The target is a 2Fe-2S ferredoxin-type domain-containing protein from saccharomyceta.

Target sequence: MHGHLHKPKPGEELHVTFITKDGGQQTFEVAEGDNILDIAQAHGLDMEGACGGSCACSTCHVIVDPDFYDEIPEPDDDENDMLDLAFGLTETSRLGCQVKMSKELDGIRVALPAMTRNLQLKDFN

Starting nanobody sequence: DVQLVESGGGLVQAGGSLRLSCAASGFTISNYYMYWGRQAPGKGREWVSGIEGSDGSTYYASSVKGRFTISRDNAKNTLYLQMNNLKPEDTALYYCATTVITSDGVPQFQIYWGQGTQVTVSS

A model of the two together, with the target as the first chain:
Amino acid sequence: MHGHLHKPKPGEELHVTFITKDGGQQTFEVAEGDNILDIAQAHGLDMEGACGGSCACSTCHVIVDPDFYDEIPEPDDDENDMLDLAFGLTETSRLGCQVKMSKELDGIRVALPAMTRNLQLKDFN
Amino acid sequence: DVQLVESGGGLVQAGGSLRLSCAASGFTISNYYMYWGRQAPGKGREWVSGIEGSDGSTYYASSVKGRFTISRDNAKNTLYLQMNNLKPEDTALYYCATTVITSDGVPQFQIYWGQGTQVTVSS
């Protein structure tokens, strides 16, 4: 179960902290451009990506620390449509596959919701 | 009544050192992830260093690694940031913070911030 993460160059390491279902917190050193879903899966965290990160499902839903939420590029219509299907949606919810690490996000914290649903836009039409 | 109060900032010459303190009240810091952030004029907020509540593991932004040390004194409920070999680019308002999860079902972040302490590094 080995995710494909880029190896950060020395002096360019970024950090993300995951707050997991059981309340545990884990911080990882990551490369710019890696997305939250790929990072979580590479480290064995309990995050699904039923659509493989194609923004066609809501299983990679994460809740973002409000301190960092506004630093993430705004979600496009496809992401918003899938977020509307996420279980436990909050005002700082994003799809993990759409959140890419950048210098502005160094030290970001994200929480994994206790439950997700595998719903895709095509399932409703 | 959660409160975080930073102190120890000031004007220092490049190459100098400062030790920041963050006195916490209303909660026990050793139970929470605590961190230092900074904000320079014209820049966004930057995470600097964090310390995990459970096992005390420490993490540093690459720009400060090797120069800054985060620590805590649980008996005094106080977080510290030792800053060595300071550079003009370290000039910023430094704040300590914690972010907690407070909900049974849907996680909700609650952020507690201090007012900050100014650090100015002259060349």

All structures and binding changes described here are computational predictions, not experimental observations.

The first variant combines Y33F, Y35F and T99H. In the starting nanobody, Tyr33 and Tyr35 of CDR1 and Thr99 of CDR3 all lie against the target's Arg109. Tyr35 also hydrogen-bonds to that arginine, and Thr99 to the target's Asp65. Per the model, the combination probably impairs recognition severely, so the starting sequence remains the template, meaning the best design so far, from which the next variant is made. The variant cannot be placed reliably on the target. Removing hydroxyls while forcing in a larger ring may disrupt the polar cluster around Arg109, but no single substitution can be blamed.

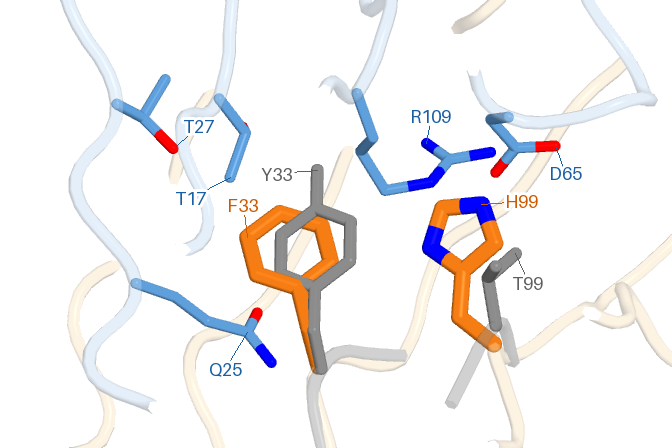
T99H and Y33F are laid onto the earlier design's pose, with old side chains in gray, new ones in orange, and target residues Thr17, Gln25, Thr27, Asp65 and Arg109 in blue. Throughout, dashed lines are the polar contacts of just the one model drawn; only those that persist from model to model count as bonds in the text.

The next variant carries Y35R, T99N and I101P. Besides the binder's Tyr35 and Thr99, it replaces Ile101 of CDR3, which rests on the target's Ile19 and Ala111. The predicted outcome is a less stable complex, and the template is kept. No dependable binding geometry emerges. An arginine beside the target's Arg109 could be repelled, and a proline could distort CDR3, although these effects cannot be separated from that of the asparagine.

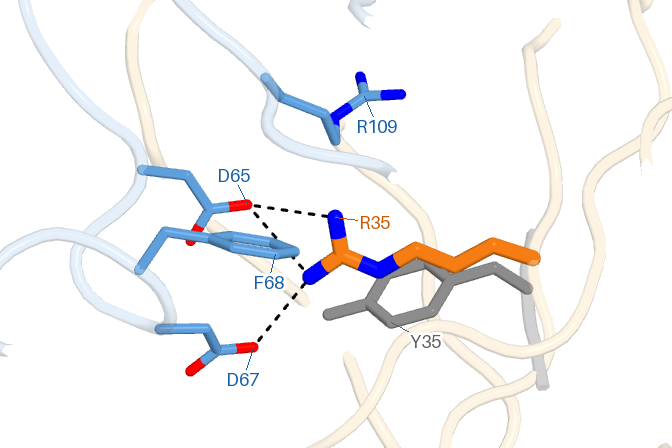
Y35R is shown with target residues Asp65, Asp67, Phe68 and Arg109.

Y33N, E52N and F109Y together alter all three CDRs. The binder's Tyr33 touches the target's Arg109, and Glu52 of CDR2 hydrogen-bonds to the target's Thr27. Phe109 of CDR3 sits in a broad site formed by the target's Ile19, Ile63 through Pro66, and Arg109 through Ala111. In the calculations, this set appears to compromise binding badly, and it is dropped. The pose is too uncertain for new contacts to be assigned. Losing an aromatic ring, shortening a hydrogen-bonding side chain and adding a hydroxyl to a largely nonpolar site could each contribute.

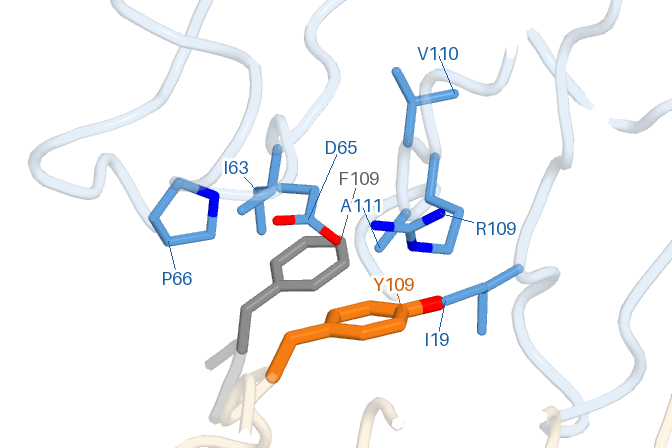
F109Y is laid onto the earlier design's pose among target residues Ile19, Ile63, Asp65, Pro66, Arg109, Val110 and Ala111.

I111H changes a single residue near the end of CDR3, where isoleucine leans on the target's Pro66 and Asp67. Judged against the template, the variant's predicted hold on the target is firmer, and it becomes the new template. His111 lies against the target's Asp65 and forms a hydrogen bond with it. This edge of the site is acidic, and it probably prefers a side chain that can donate a hydrogen bond to one that offers only hydrocarbon.

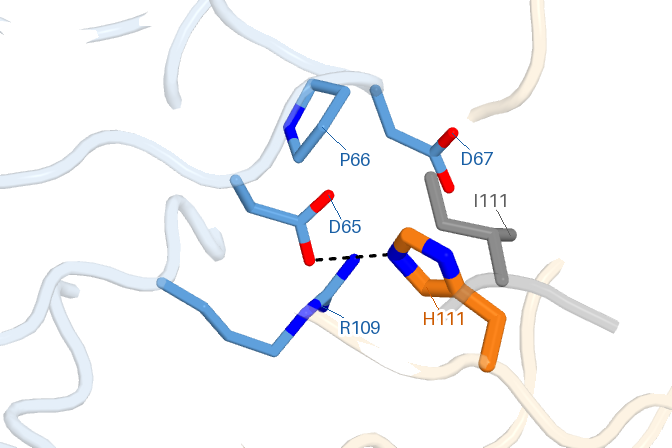
I111H is shown with target residues Asp65, Pro66, Asp67 and Arg109.

S103Q lengthens a CDR3 serine that only grazes the target's Thr116 and Arg117. Computed affinity decreases relative to the template, which keeps its serine. Gln103 finds no lasting partner on the target. A longer, flexible polar chain may be costly to accommodate when it gains nothing in return, but the contacts offer little explanation.

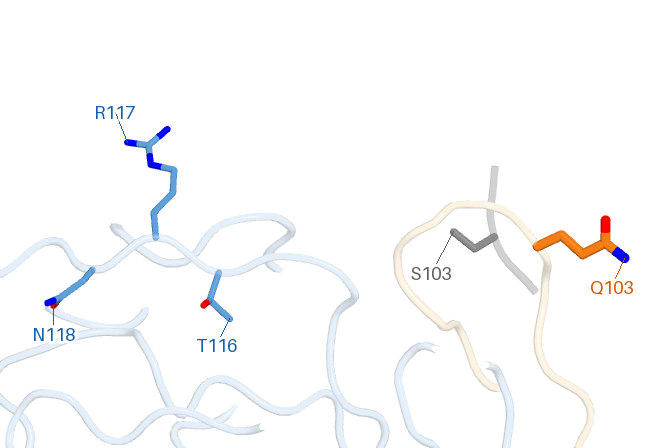
S103Q is shown with target residues Thr116, Arg117 and Asn118.

I101F puts an aromatic ring in place of the CDR3 isoleucine that meets the target's Ile19 and Ala111. With this substitution, modelled binding is essentially unaffected, and the template stays as it is. Phe101 keeps those partners and also reaches the target's Ile63, while the binder's Tyr33 loses a contact that it makes with the target's Gln25 in the template. The nonpolar patch seems to have room for the ring, with the gain perhaps offset by the loss elsewhere.

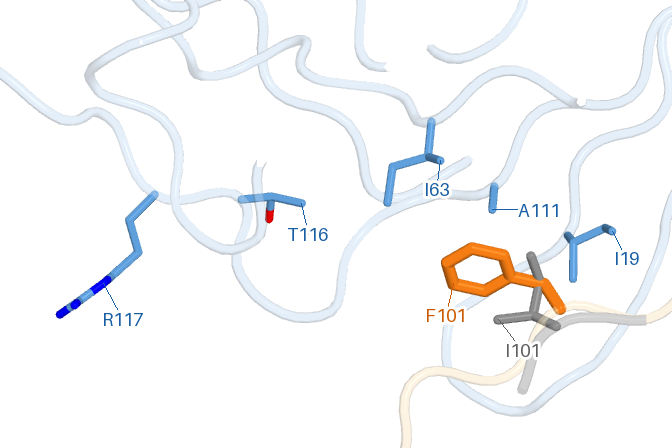
I101F is shown with target residues Ile19, Ile63, Ala111, Thr116 and Arg117.

I101F then returns alongside Y32F and T102R. In the template, Tyr32 of CDR1 touches the target's Phe124, Ile101 still rests on the target's Ile19 and Ala111, and Thr102 of CDR3 just brushes the target's Leu119. Per the model, the combination probably enhances recognition, and all three substitutions enter the template. Phe101 again extends to the target's Ile63, which the binder's Pro107 now leaves. Neither Phe32 nor Arg102 holds a persistent contact, so the contacts do not explain the gain. Because I101F alone is neutral, the benefit presumably needs at least one of its companions, possibly through loop shape or long-range attraction between the arginine and this acidic target.

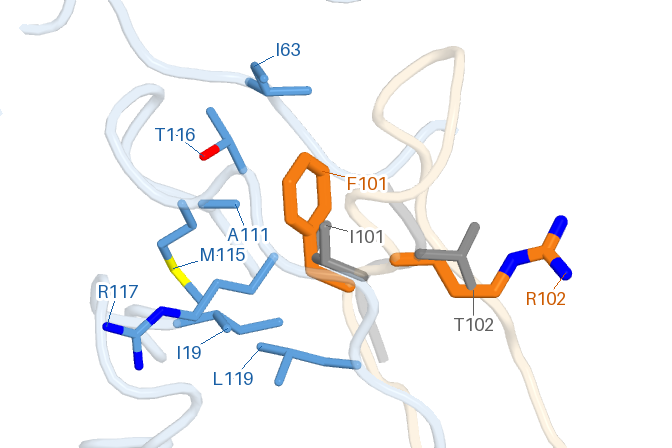
I101F and T102R are shown with target residues including Ile19, Ile63, Ala111 and Leu119.

H111N exchanges the CDR3 histidine, which is hydrogen-bonded to the target's Asp65, for a smaller amide. The predicted outcome is a complex of about the same stability, and the template retains histidine. Asn111 hydrogen-bonds to the target's Asp65 and Asp67, and the nanobody shifts. Among other rearrangements, the binder's Arg45 loses its salt bridge to Asp67, while its Lys65 gains one to the target's Glu29. The similar standing of histidine and asparagine suggests that hydrogen bonding to the acidic edge matters more here than the ring does.

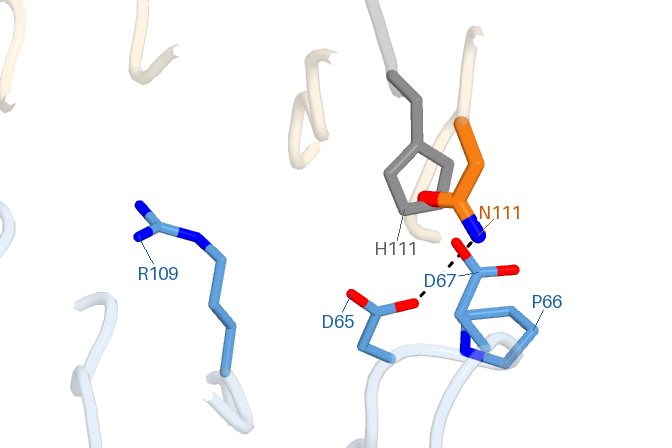
H111N is shown with target residues Asp65, Pro66, Asp67 and Arg109.

S103Y revisits the CDR3 serine, which has no stable contact with the target in the current template. In the calculations, the substitution appears to boost binding, and it is carried forward. Tyr103 settles against the target's Thr20, Lys21, Leu112, Pro113 and Ala114, and hydrogen-bonds to the backbone of Ile19, Lys21 and Leu112. Added length alone is an unlikely explanation, since glutamine fares worse than serine in an earlier template. The rigid ring probably fills the space between these target segments and holds its hydroxyl within reach of their main chain.

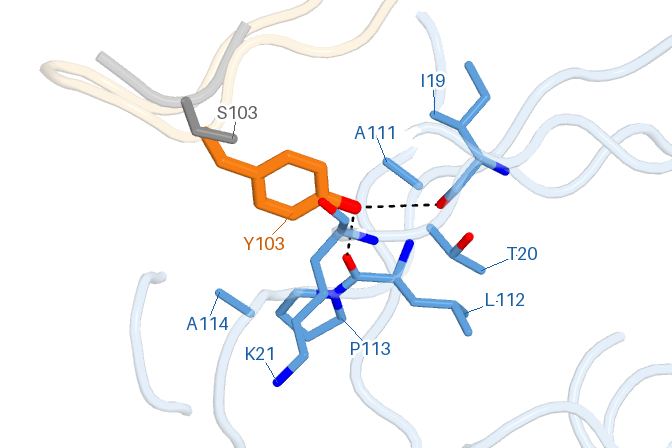
S103Y is shown with target residues Ile19 through Lys21 and Ala111 through Ala114.

P107L replaces a CDR3 proline that now makes only glancing contact with the target's Thr90. Judged against the template, the variant's modelled hold is neither firmer nor looser, and proline is kept. Leu107 touches the target's Gly88. The position seems peripheral, with little depending on either the proline's rigidity or the leucine's extra surface.

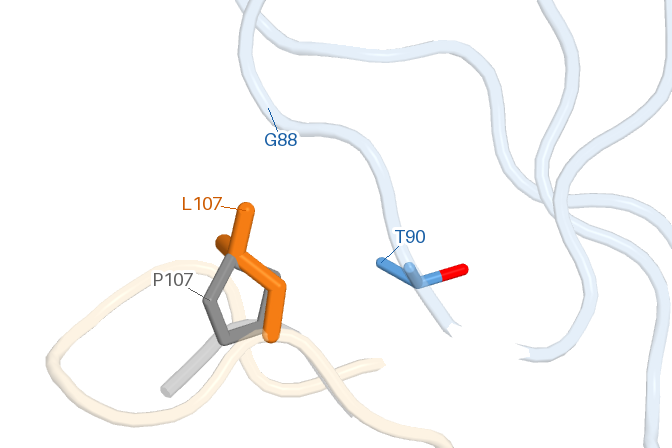
P107L is shown with target residues Gly88 and Thr90.

Y59L alters CDR2, where Tyr59 lies across the target's His15, Thr27 and Glu29 and hydrogen-bonds to the backbone of Thr27. Predicted affinity decreases following this substitution, and the template is unchanged. Leu59 retains only the packing against Thr27. Nearby, the binder's Tyr33 moves from the target's Gln25 to Arg109, Tyr35 trades its hydrogen bond with Arg109 for one with the target's Asp67, and the binder's Glu52 forms a salt bridge with Arg109. These new pairings apparently fail to make up for the losses, perhaps because a flat ring covers the surface of the target's strands better than a branched chain can.

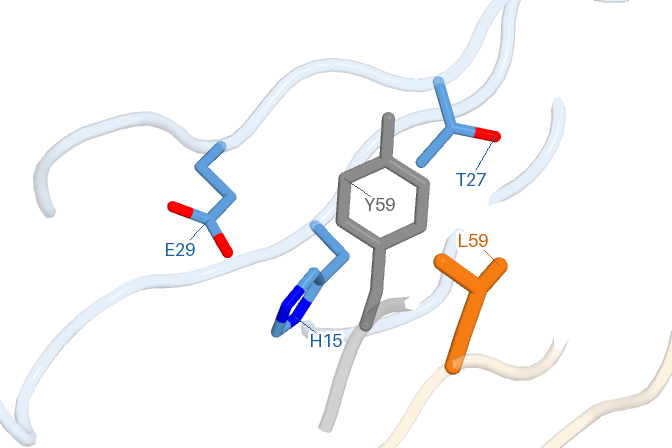
Y59L is shown with target residues His15, Thr27 and Glu29.

F109Y is next made on its own. It adds a hydroxyl to the CDR3 ring seated among the target's Ile19, Ile63 through Pro66, and Arg109 through Ala111. Here computed binding suffers, and phenylalanine stays. Tyr109 hydrogen-bonds to the target's backbone at Ile63, Asp65 and Ala111, but no longer packs against Ile19 or Arg109 through Ala111. The binder's Tyr33 also loses its backbone hydrogen bond with the target's Gln25. Satisfying the hydroxyl probably draws the ring away from one wall of its site, and the new bonds do not repay the lost fit.

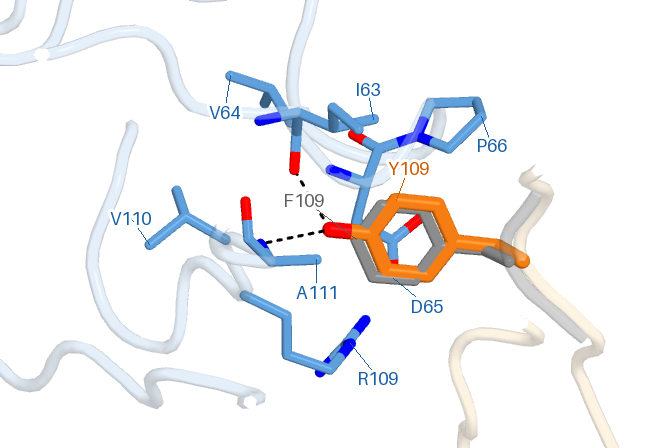
F109Y is shown with target residues Ile63 through Pro66 and Arg109 through Ala111.

T99Q extends a CDR3 residue that, in this template, lies against the target's Arg109 and makes a backbone hydrogen bond with the target's Gln25. Per the model, it probably impairs recognition greatly, and it is not adopted. Gln99 hydrogen-bonds to the target's Asp65 and Arg109. However, the binder's Tyr35 loses its own bond to Arg109, and Tyr33 leaves Gln25 to lie against the arginine. The longer side chain seems to make its bonds at its neighbours' expense. The earlier histidine and asparagine variants also fit a preference for threonine, although they carry other substitutions.

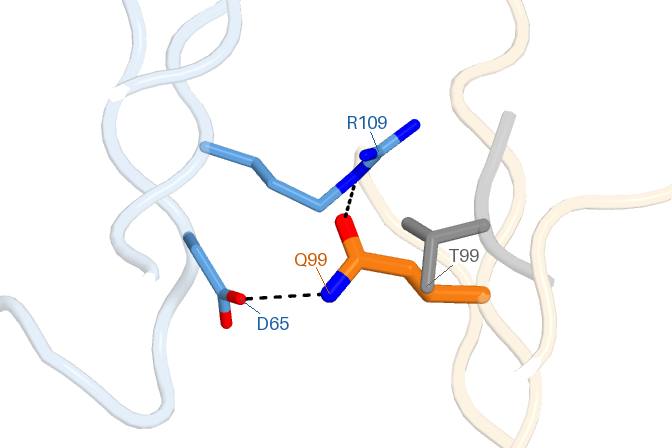
T99Q is shown with target residues Asp65 and Arg109.

Another variant combines E52K, Y59F and F101I. In CDR2, Glu52 hydrogen-bonds to the side chain and backbone of the target's Thr27, and Tyr59 also bonds to that backbone. In CDR3, Phe101 covers the target's Ile19, Ile63 and Ala111. The predicted outcome is a strongly destabilized complex, so the template stands. Lys52 only skims the target's Gln25, Phe59 keeps its packing without the hydrogen bond, and Ile101 falls short of Ile63. The pose shifts, bringing the binder's Val2, Phe27 and Phe32 onto the target's Leu121. Meanwhile the binder's Tyr35 loses its bond to the target's Arg109, and Tyr103 loses its hold on the target's Ile19 and Thr20. Losing the polar attachment at Thr27 is a plausible contributor, but the variant does not isolate it.

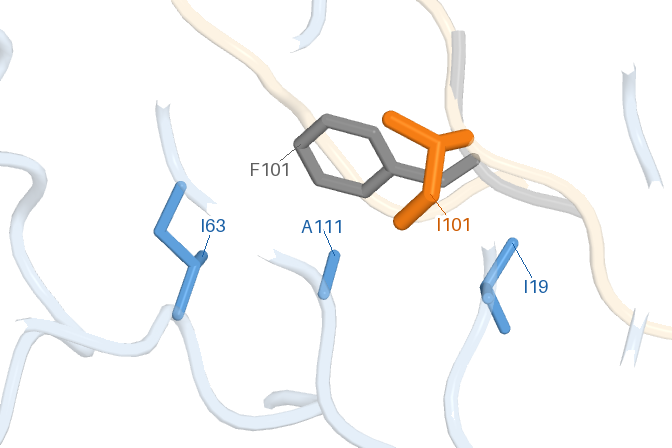
F101I is shown with target residues Ile19, Ile63 and Ala111.

F101L changes only the CDR3 ring that spans the target's Ile19, Ile63 and Ala111. In the calculations, it appears to compromise binding, and Phe101 is retained. Leu101 touches Ile19 and Ala111 but not Ile63, which the binder's Pro107 contacts instead. The binder's Tyr103 loses its packing on the target's Thr20 and its bonds to the backbone of Ile19 and Lys21. Phenylalanine and isoleucine rank alike in an earlier template with Ser103, so the ring may matter chiefly as a support for Tyr103 once that residue is present.

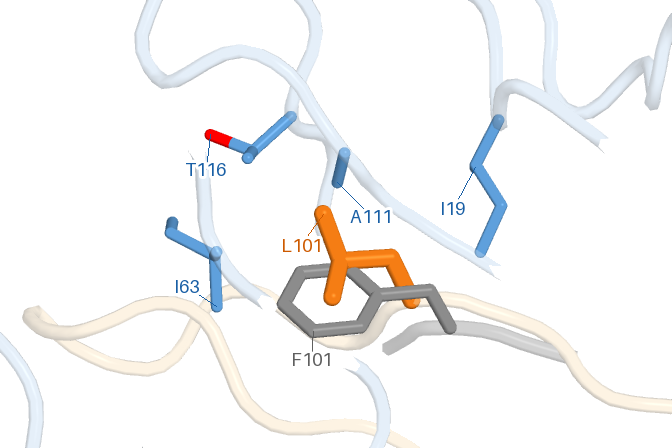
F101L is shown with target residues Ile19, Ile63, Ala111 and Thr116.

The best design of the series carries Y32F, I101F, T102R, S103Y and I111H. It is predicted to bind far better than the starting nanobody, and its interface is modelled with confidence.

Final nanobody sequence: DVQLVESGGGLVQAGGSLRLSCAASGFTISNFYMYWGRQAPGKGREWVSGIEGSDGSTYYASSVKGRFTISRDNAKNTLYLQMNNLKPEDTALYYCATTVFRYDGVPQFQHYWGQGTQVTVSS

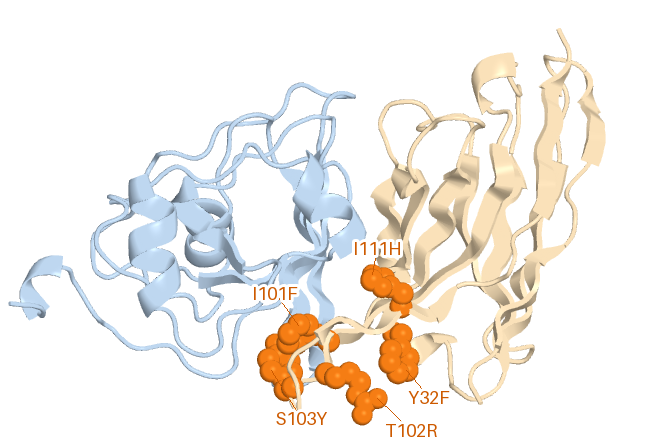
The whole final complex is shown with the target in pale blue, the binder in pale orange, and the side chains that differ from the start as orange spheres.

The predictions favor a binder whose CDR3 presents aromatic rings to the surface around the target's Ile19, Ile63 and Ala111. Phenylalanine suits binder positions 101 and 109, while tyrosine at 103 combines packing with hydrogen bonds to the neighbouring target backbone. Position 111 does best with a hydrogen-bond donor, histidine or asparagine, facing the target's Asp65. A compact threonine at 99 leaves the binder's Tyr35 bonded to the target's Arg109 and its Tyr33 against the target's Gln25. In CDR2, Glu52 and Tyr59 hold the target's Thr27. The framework adds Trp47 against the target's His15, Asp106 and Gly107, and salt bridges from Arg45 and Lys65 to the target's Asp67 and Glu13, although no variant alters these framework residues. Binder position 107 accepts proline or leucine, and the separate roles of Phe32 and Arg102 remain unresolved.

The predictions disfavor glutamine at binder positions 99 and 103, tyrosine at 109, and leucine in place of the rings at 59 and 101. Across the series, a new hydrogen bond tends to help predicted binding when it adds to the existing fit, and not when it displaces established packing or a neighbour's bond.